Engineer: The target is a HicB-like antitoxin of toxin-antitoxin system domain-containing protein from Alphaproteobacteria: MRQYVGLIHKEAGSHFGVSFPDFPGVVTAGTTVDEARDLAEEALAFHVEGMIEDGKAVPLPTPLEQIELDPEHRGWPAFLVPLKIN

The starting nanobody, numbered sequentially along its chain, is: QVQLVETGGGLVQAGGSLRLSCVASGGSFRLHLVGWFRQAPGKERDFVAGIFVELNIGYYQDSVKGRFTISRDNAKNTVYLQMNSLKPEDTAVYYCKALIIPLANEPVKYSVWGRGTLVTVSS

A model of the two together, with the target as the first chain:
């Protein structure tokens, strides 16, 4: 099962966002960090399912170490998001 | 099976506004996650905004944040995309996609696409 890095961002209004370096433009949200993590899994599957239906190549996961080398992505709390596609 | 119909597309000048609707119908169900996607001419279909419907938590691609607002009306099984400060680069066919939870004893989630509505933003 592939796992992709999610980066947690604090948003205005006491919300948390999750961005995916491997999927630019895919940003999810939650009202707590734990909720944002849980919803990120569903949002990732939803997005990737759409990519597969459109015949797009799904990128391989970029390792966390490589993501941390990019100044744009460094410094955000990171976690691994499993891709659950039936 | 649930069907999605998008409405509200049209021609608008740059700086204008449109509101798109995604109406879901066909049986007993809950809308779990609804997303708006768009496909500009000659390009791949890209994510715009999504909403976890029951939680009323919306999220957005960076390029539309602050200009677009996603919302819902659960009584009508409808999700809206309010598009303000439109730019020519927003020109696309807009599609909704929904993750559906059927109201059944052992519901299996599934997703479905709408057929799209054209938005044209002239300069």
């Amino acid at each position: 099962m592939r796992q992709y890095v999610g980066l947690i961002h604090k948003e205005a209004g006491s919300h948390f966002g999750v961005s995916f370096p491997d999927f630019p433009g895919v940003v999810t949200a939650g009202t707590t960090v734990d909720e944002a993590r849980d919803l990120a899994e569903e949002a990732l599957a939803f997005h990737v399912e759409g990519m597969i239906e459109d015949g797009k190549a799904v990128p391989l996961p970029t390792p966390l170490e490589q993501i941390e080398l990019d100044p744009e992505h460094r410094g955000w709390p990171a976690f691994l998001v499993p891709l659950k596609i039936n | 099976q649930v069907q999605l119909v998008e409405t509200g597309g049209g021609l608008v000048q740059a700086g204008g506004s449109l509101r798109l609707s995604c109406v879901a119908s066909g049986g007993s169900f809950r809308l779990h996650l609804v997303g708006w996607f768009r496909q500009a001419p000659g390009k791949e279909r890209d994510f715009v905004a999504g909403i976890f419907v029951e939680l009323n938590i919306g999220y957005y691609q960076d390029s539309v944040k602050g200009r677009f607002t996603i919302s819902r009306d659960n009584a009508k099984n409808t999700v809206y995309l309010q598009m303000n400060s439109l730019k020519p680069e927003d020109t696309a066919v807009y599609y909704c996609k929904a993750l559906i939870i059927p109201l059944a004893n052992e519901p299996v989630k599934y997703s479905v696409w709408g057929r799209g509505t054209l938005v044209t933003v002239s300069s």

Analyst: All structures and outcomes here are predictions, with no measured affinities behind them.

Engineer: Binder L33 in CDR1 rests against target F46. So does K97 in CDR3, which also hydrogen-bonds to its backbone and forms salt bridges with target E49 and E53. Does L33Y/K97R give better predicted affinity than the starting template?

Analyst: No, poorer. Y33 adds a hydrogen bond to target H47, but R97 and binder S111 both lose their links to target E49, which may outweigh it.

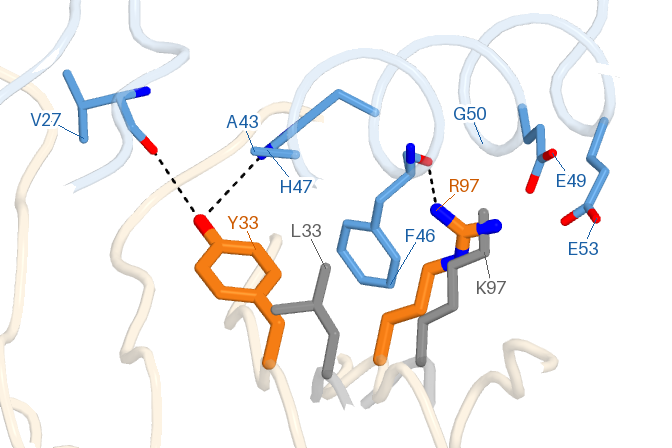
L33Y/K97R near target F46, H47, E49 and E53, with old side chains gray, new ones orange and target residues blue. These views use one predicted model apiece and draw its polar contacts as dashes; some don't hold up in repeat predictions, and the text doesn't count them.

Engineer: Binder I57 in CDR2 lies against target A29, G30 and L39. Is the target predicted to be bound less tightly after L33Y/I57L?

Analyst: Yes, less tightly. Y33 spreads onto target E42 and A43, but binder positions 55 and 57 both lose target L39. Either mutation could be responsible.

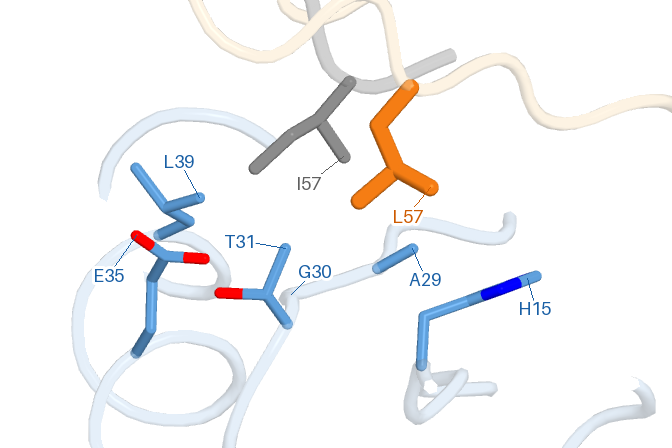
I57L with target A29, G30 and L39.

Engineer: Binder Y59 in CDR2 covers target V27, T28 and A43, and L99 in CDR3 touches target F46. Would Y59N/L99I make the modelled binder better?

Analyst: Probably not; it looks far worse, with no reliable placement on the target. Small, polar asparagine may cover that largely nonpolar patch poorly.

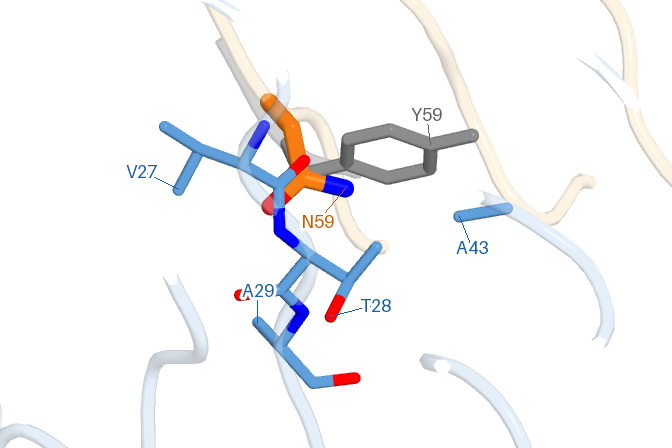
Y59N with target V27, T28 and A43.

Engineer: Binder S111 in CDR3 hydrogen-bonds to target E49. Hypothetically, would L33F/S111A make binding worse or better?

Analyst: Much worse, by prediction, and the binding position becomes uncertain. Alanine lacks the hydroxyl for that bond, and phenylalanine may crowd target F46.

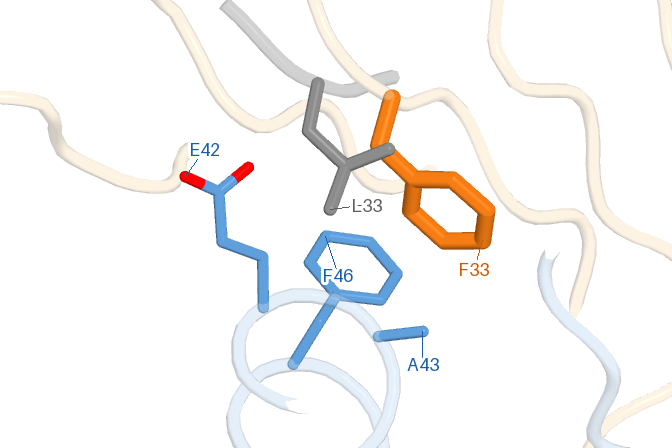
L33F with target E42, A43 and F46.

Engineer: L33F/K97T changes two binder residues touching target F46. Tighter or looser predicted binding?

Analyst: Far looser, with no dependable complex. Threonine is short and neutral, so it cannot replace lysine's salt bridges.

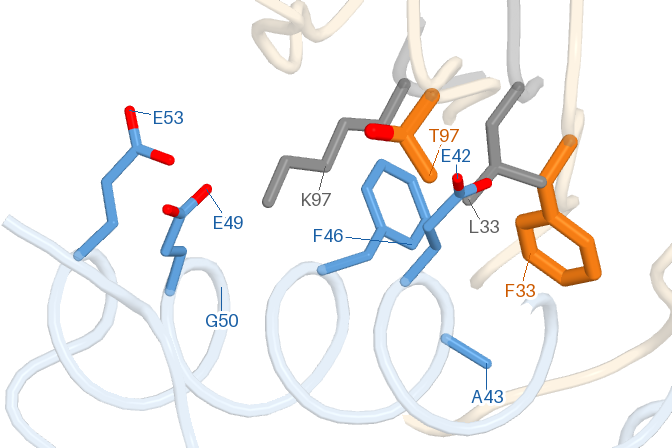
L33F/K97T with target F46, E49 and E53.

Engineer: Y59F/K97I removes the hydroxyl beside target V27 and the charge facing target E49 and E53. Is this mutant expected to bind worse?

Analyst: Yes, much worse, and no convincing arrangement emerges. A hydrocarbon facing two glutamates seems the larger problem, though neither mutation is tested alone.

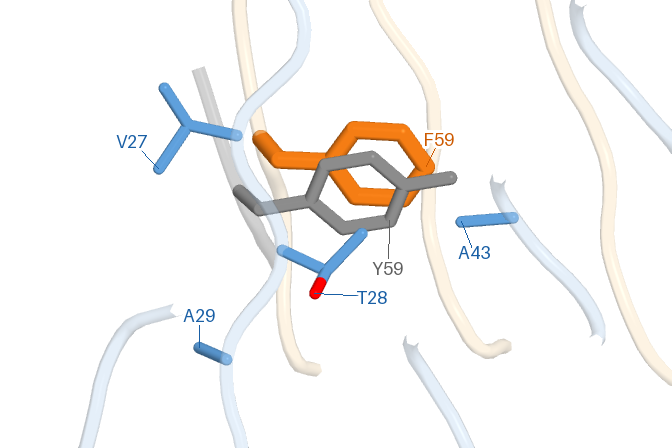
Y59F with target V27, T28 and A43.

Engineer: In CDR2, binder F52 contacts target L39 and E42, while L55 meets L39. Does F52L/L55M improve predicted affinity over the template?

Analyst: No, it is poorer. M55 extends to target T31 and E35, while L52 trades E42 for A29. Binder K65 loses its salt bridge to target E11, and K97 loses both of its own, suggesting a subtle shift in fit.

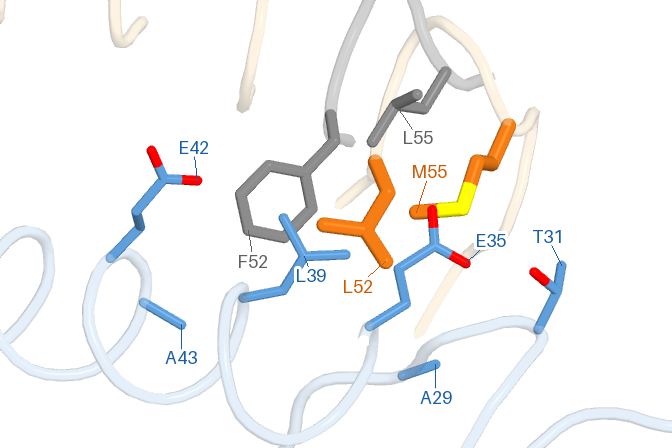
F52L/L55M with target A29, T31, E35, L39 and E42.

Engineer: L33R/S111A replaces the leucine on target F46 and the serine bonded to target E49. Should we expect a weaker grip?

Analyst: Yes, far weaker, with the modelled docking unresolved. Arginine may put charge where leucine's nonpolar surface fits, while alanine again removes the hydroxyl.

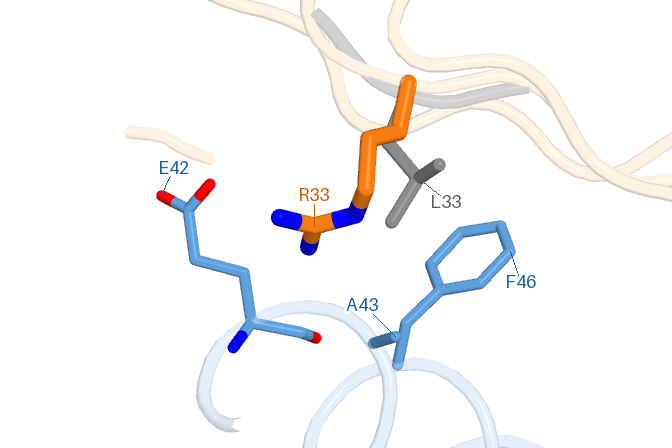
L33R laid onto the template's pose, beside target E42, A43 and F46.

Engineer: Binder K109 in CDR3 forms a salt bridge with target E42, which binder F52 also touches. Would F52R/K109Y improve the prediction?

Analyst: Probably not; it looks much worse and finds no clear seat. An arginine near E42 apparently cannot offset losing both the ring against target L39 and the lysine's charge.

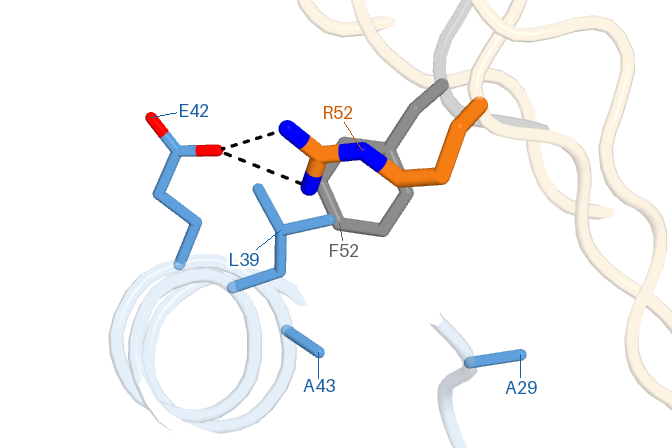
F52R with target L39 and E42.

Engineer: F52L/Y59W shrinks the side chain on target L39 and enlarges the one on target V27. Would modelled binding be worse or better?

Analyst: Far worse, without a trustworthy structure. The earlier F52L mutant still docks, so tryptophan's bulk is a suspect, although that mutant also carries L55M.

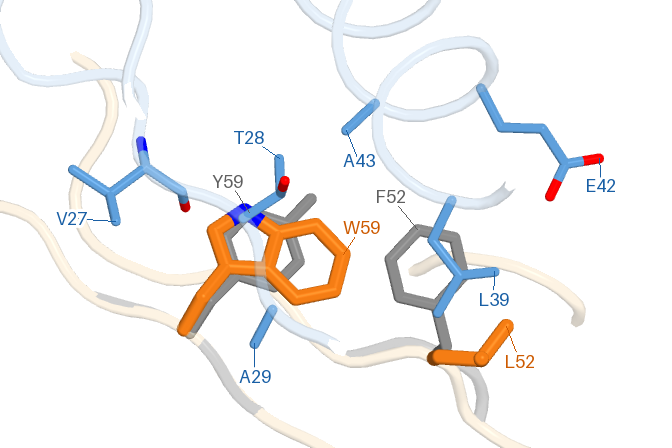
F52L/Y59W laid onto the template's pose, with target V27, T28 and L39.

Engineer: Binder H32 in CDR1 touches and hydrogen-bonds to target E42, while V108 in CDR3 has no lasting contact. Tighter or looser after H32R/V108R?

Analyst: Tighter, as predicted, and this becomes the template. R32 forms a salt bridge with E42, a plausible source of the gain. R108 makes no persistent contact, but its charge could also help near this acidic surface.

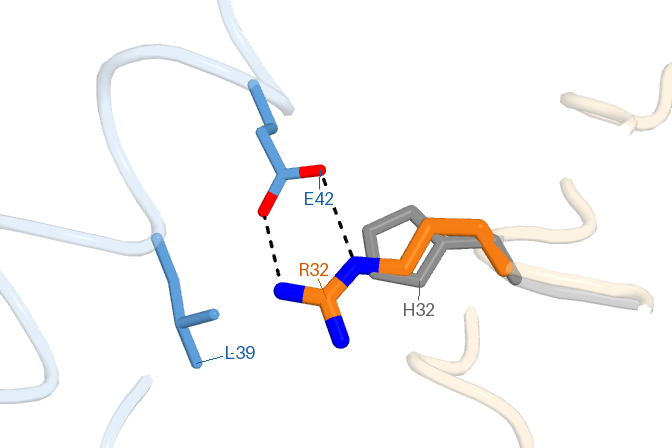
H32R with target L39 and E42.

Engineer: Binder F52 still rests on target L39 and E42, and Y110 in CDR3 has no consistent contact. Is F52S/Y110M expected to bind worse?

Analyst: Yes, far worse. S52 only grazes target T28, A29 and L39, and M110 stays unengaged. Losing the ring's packing probably outweighs the contacts gained elsewhere.

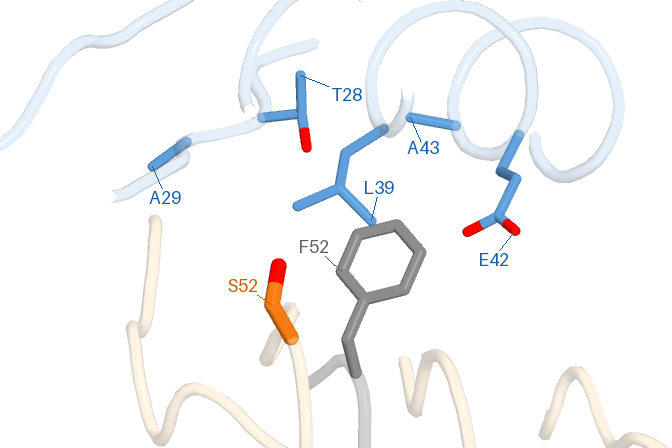
F52S with target T28, A29, L39 and E42.

Engineer: Binder G35 in CDR1 just brushes target F46, and K109 pairs with target E42. Does G35S/K109R give better computed affinity than the template?

Analyst: Yes, better, and both mutations carry forward. S35 and R109 keep much the same contacts, while binder I57 gains target G30 and T31 and binder F37 loses target F46. These shifts don't clearly explain the improvement.

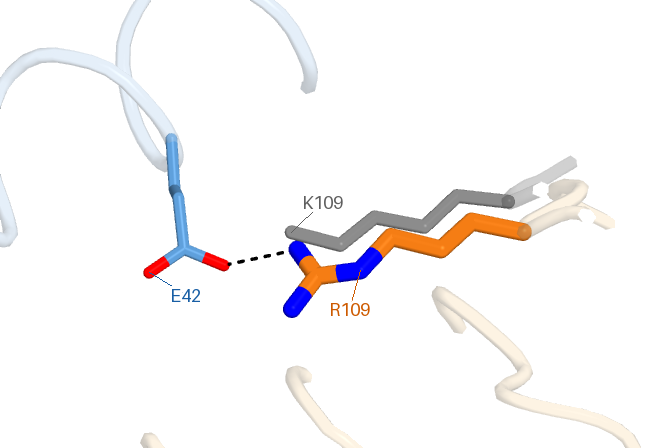
K109R with target E42.

Engineer: Binder L55 leans on target L39, and S111 bonds to target E49. Will predicted binding be less tight after L55Q/S111R?

Analyst: Yes, by a wide margin. R111 touches target F46 and pairs with E49, but binder K97 loses that salt bridge, so the arginine may merely displace it. Q55 leaves L39 and scarcely reaches target E35.

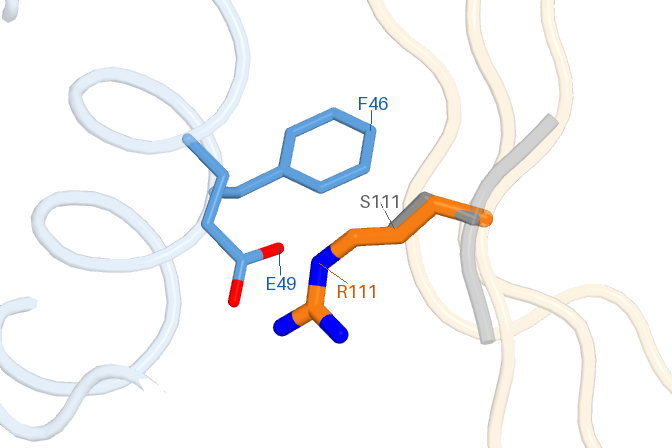
S111R with target F46 and E49.

Engineer: Binder R32 pairs with target E42, and G58 in CDR2 skims target A29. Would R32N/G58V make a better binder?

Analyst: Probably not; the prediction is much worse and the orientation uncertain. Asparagine gives up the charge, and valine may not fit glycine's space.

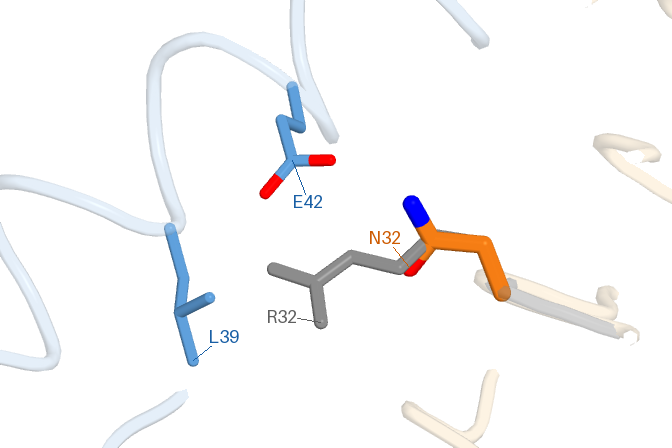
R32N laid onto the template's pose, with target L39 and E42.

Engineer: Binder L33 sits against target F46, which binder S35 lightly touches. Would L33Y/S35K be worse or better in the model?

Analyst: Much worse, with no settled binding mode. Tyrosine at 33 still allows docking in earlier mutants, so a long, charged lysine in this tight spot may be the greater burden.

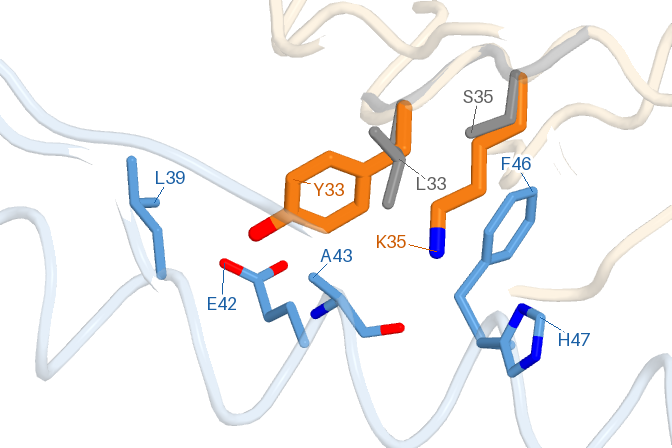
L33Y/S35K laid onto the template's pose, with target A43, F46 and H47.

Engineer: L55I/S111G again changes the binder's contacts with target L39 and E49. Tighter or looser predicted binding?

Analyst: Far looser. I55 makes only glancing contact with target E35 and L39, and G111 loses the hydrogen bond. Both losses plausibly contribute.

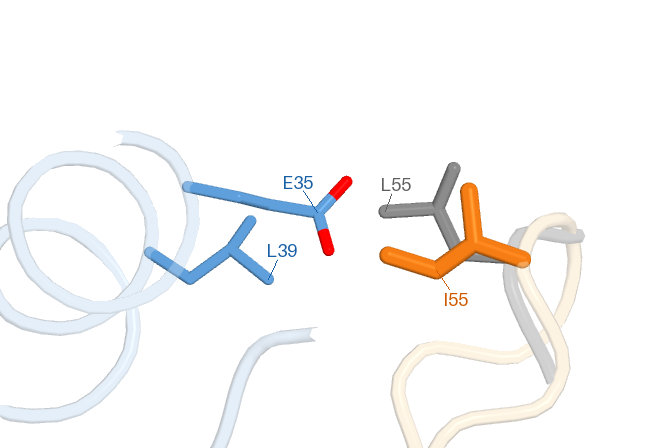
L55I with target E35 and L39.

Engineer: Binder Y59 now covers target V27, T28 and A29, with L33 still on target F46. Is L33F/Y59L expected to bind worse?

Analyst: Yes, much worse, and it cannot be placed with confidence. Leucine may cover less of the strand than tyrosine, but every L33F mutant so far fares this badly, so the cause is ambiguous.

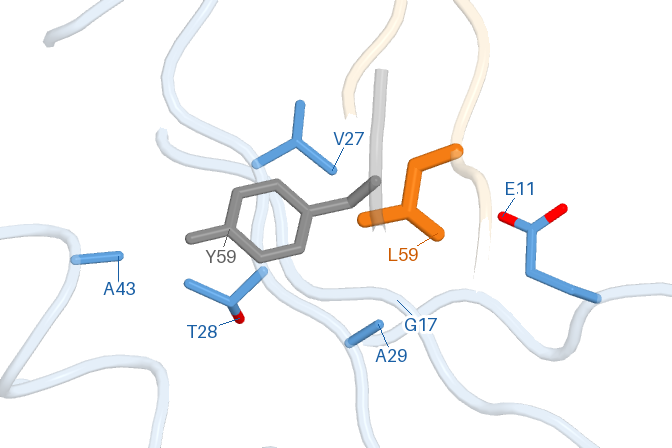
Y59L with target V27, T28 and A29.

Engineer: Binder L55 touches target L39, and I57 lies along target A29, G30 and T31. Does L55K/I57L improve predicted affinity over the template?

Analyst: Yes, it is better, and becomes the template. K55 keeps L39 while adding packing and a salt bridge with target E35. L57 keeps A29 and G30, and binder E44 gains a salt bridge with target K56. Lysine's nonpolar stem and charged tip seem to suit this spot, though the mutations' effects cannot be separated.

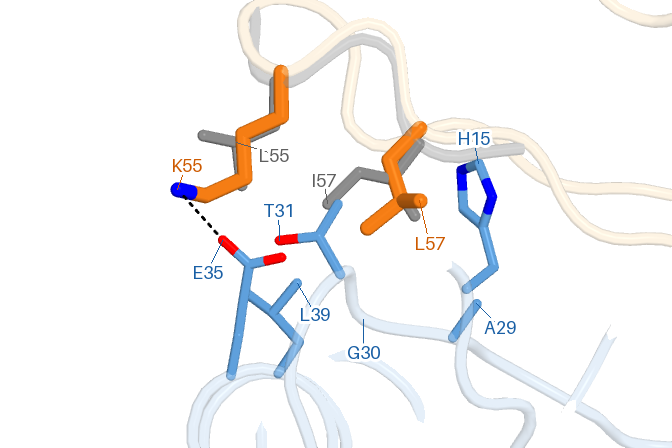
L55K/I57L with target A29, G30, E35 and L39.

Engineer: Which design is best overall?

Analyst: The one carrying H32R/G35S/L55K/I57L/V108R/K109R, predicted to bind far better than the start, with a confidently modelled interface: QVQLVETGGGLVQAGGSLRLSCVASGGSFRLRLVSWFRQAPGKERDFVAGIFVEKNLGYYQDSVKGRFTISRDNAKNTVYLQMNSLKPEDTAVYYCKALIIPLANEPRRYSVWGRGTLVTVSS

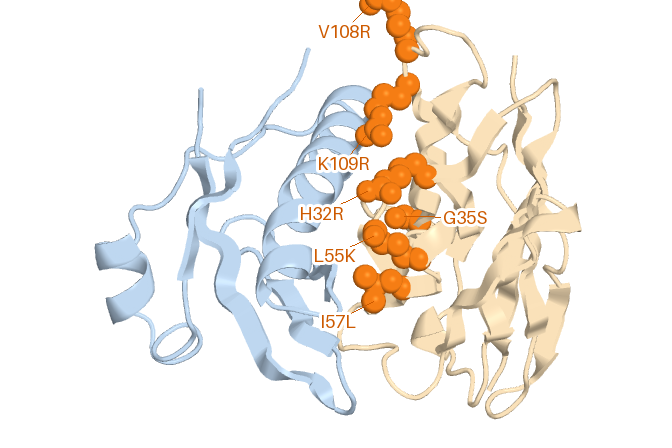
The final complex, target pale blue and binder pale orange, with side chains differing from the start as orange spheres.

Engineer: What does this target want from a binder?

Analyst: The predictions favor positive charges facing its acidic helical surface: binder R32 and R109 at target E42, K55 at E35, and K97 at E49 and E53. Binder S111 and W113 add hydrogen bonds to those last two. In the framework, binder R45, E44 and K65 pair with target D54, K56 and E11, respectively.

They also favor well-fitted packing: binder L33 and L99 on target F46, F52 on L39, and L57 and Y59 along the stretch from target V27 to G30.

They disfavor larger residues at binder 33, replacing F52, Y59, K97 or S111, and removing the charges facing target E42. Extra positive charge is no general cure, since mutants placing it at binder 33, 35, 52 or 111 all look much worse. Because mutations come in pairs, each single-position preference remains an inference.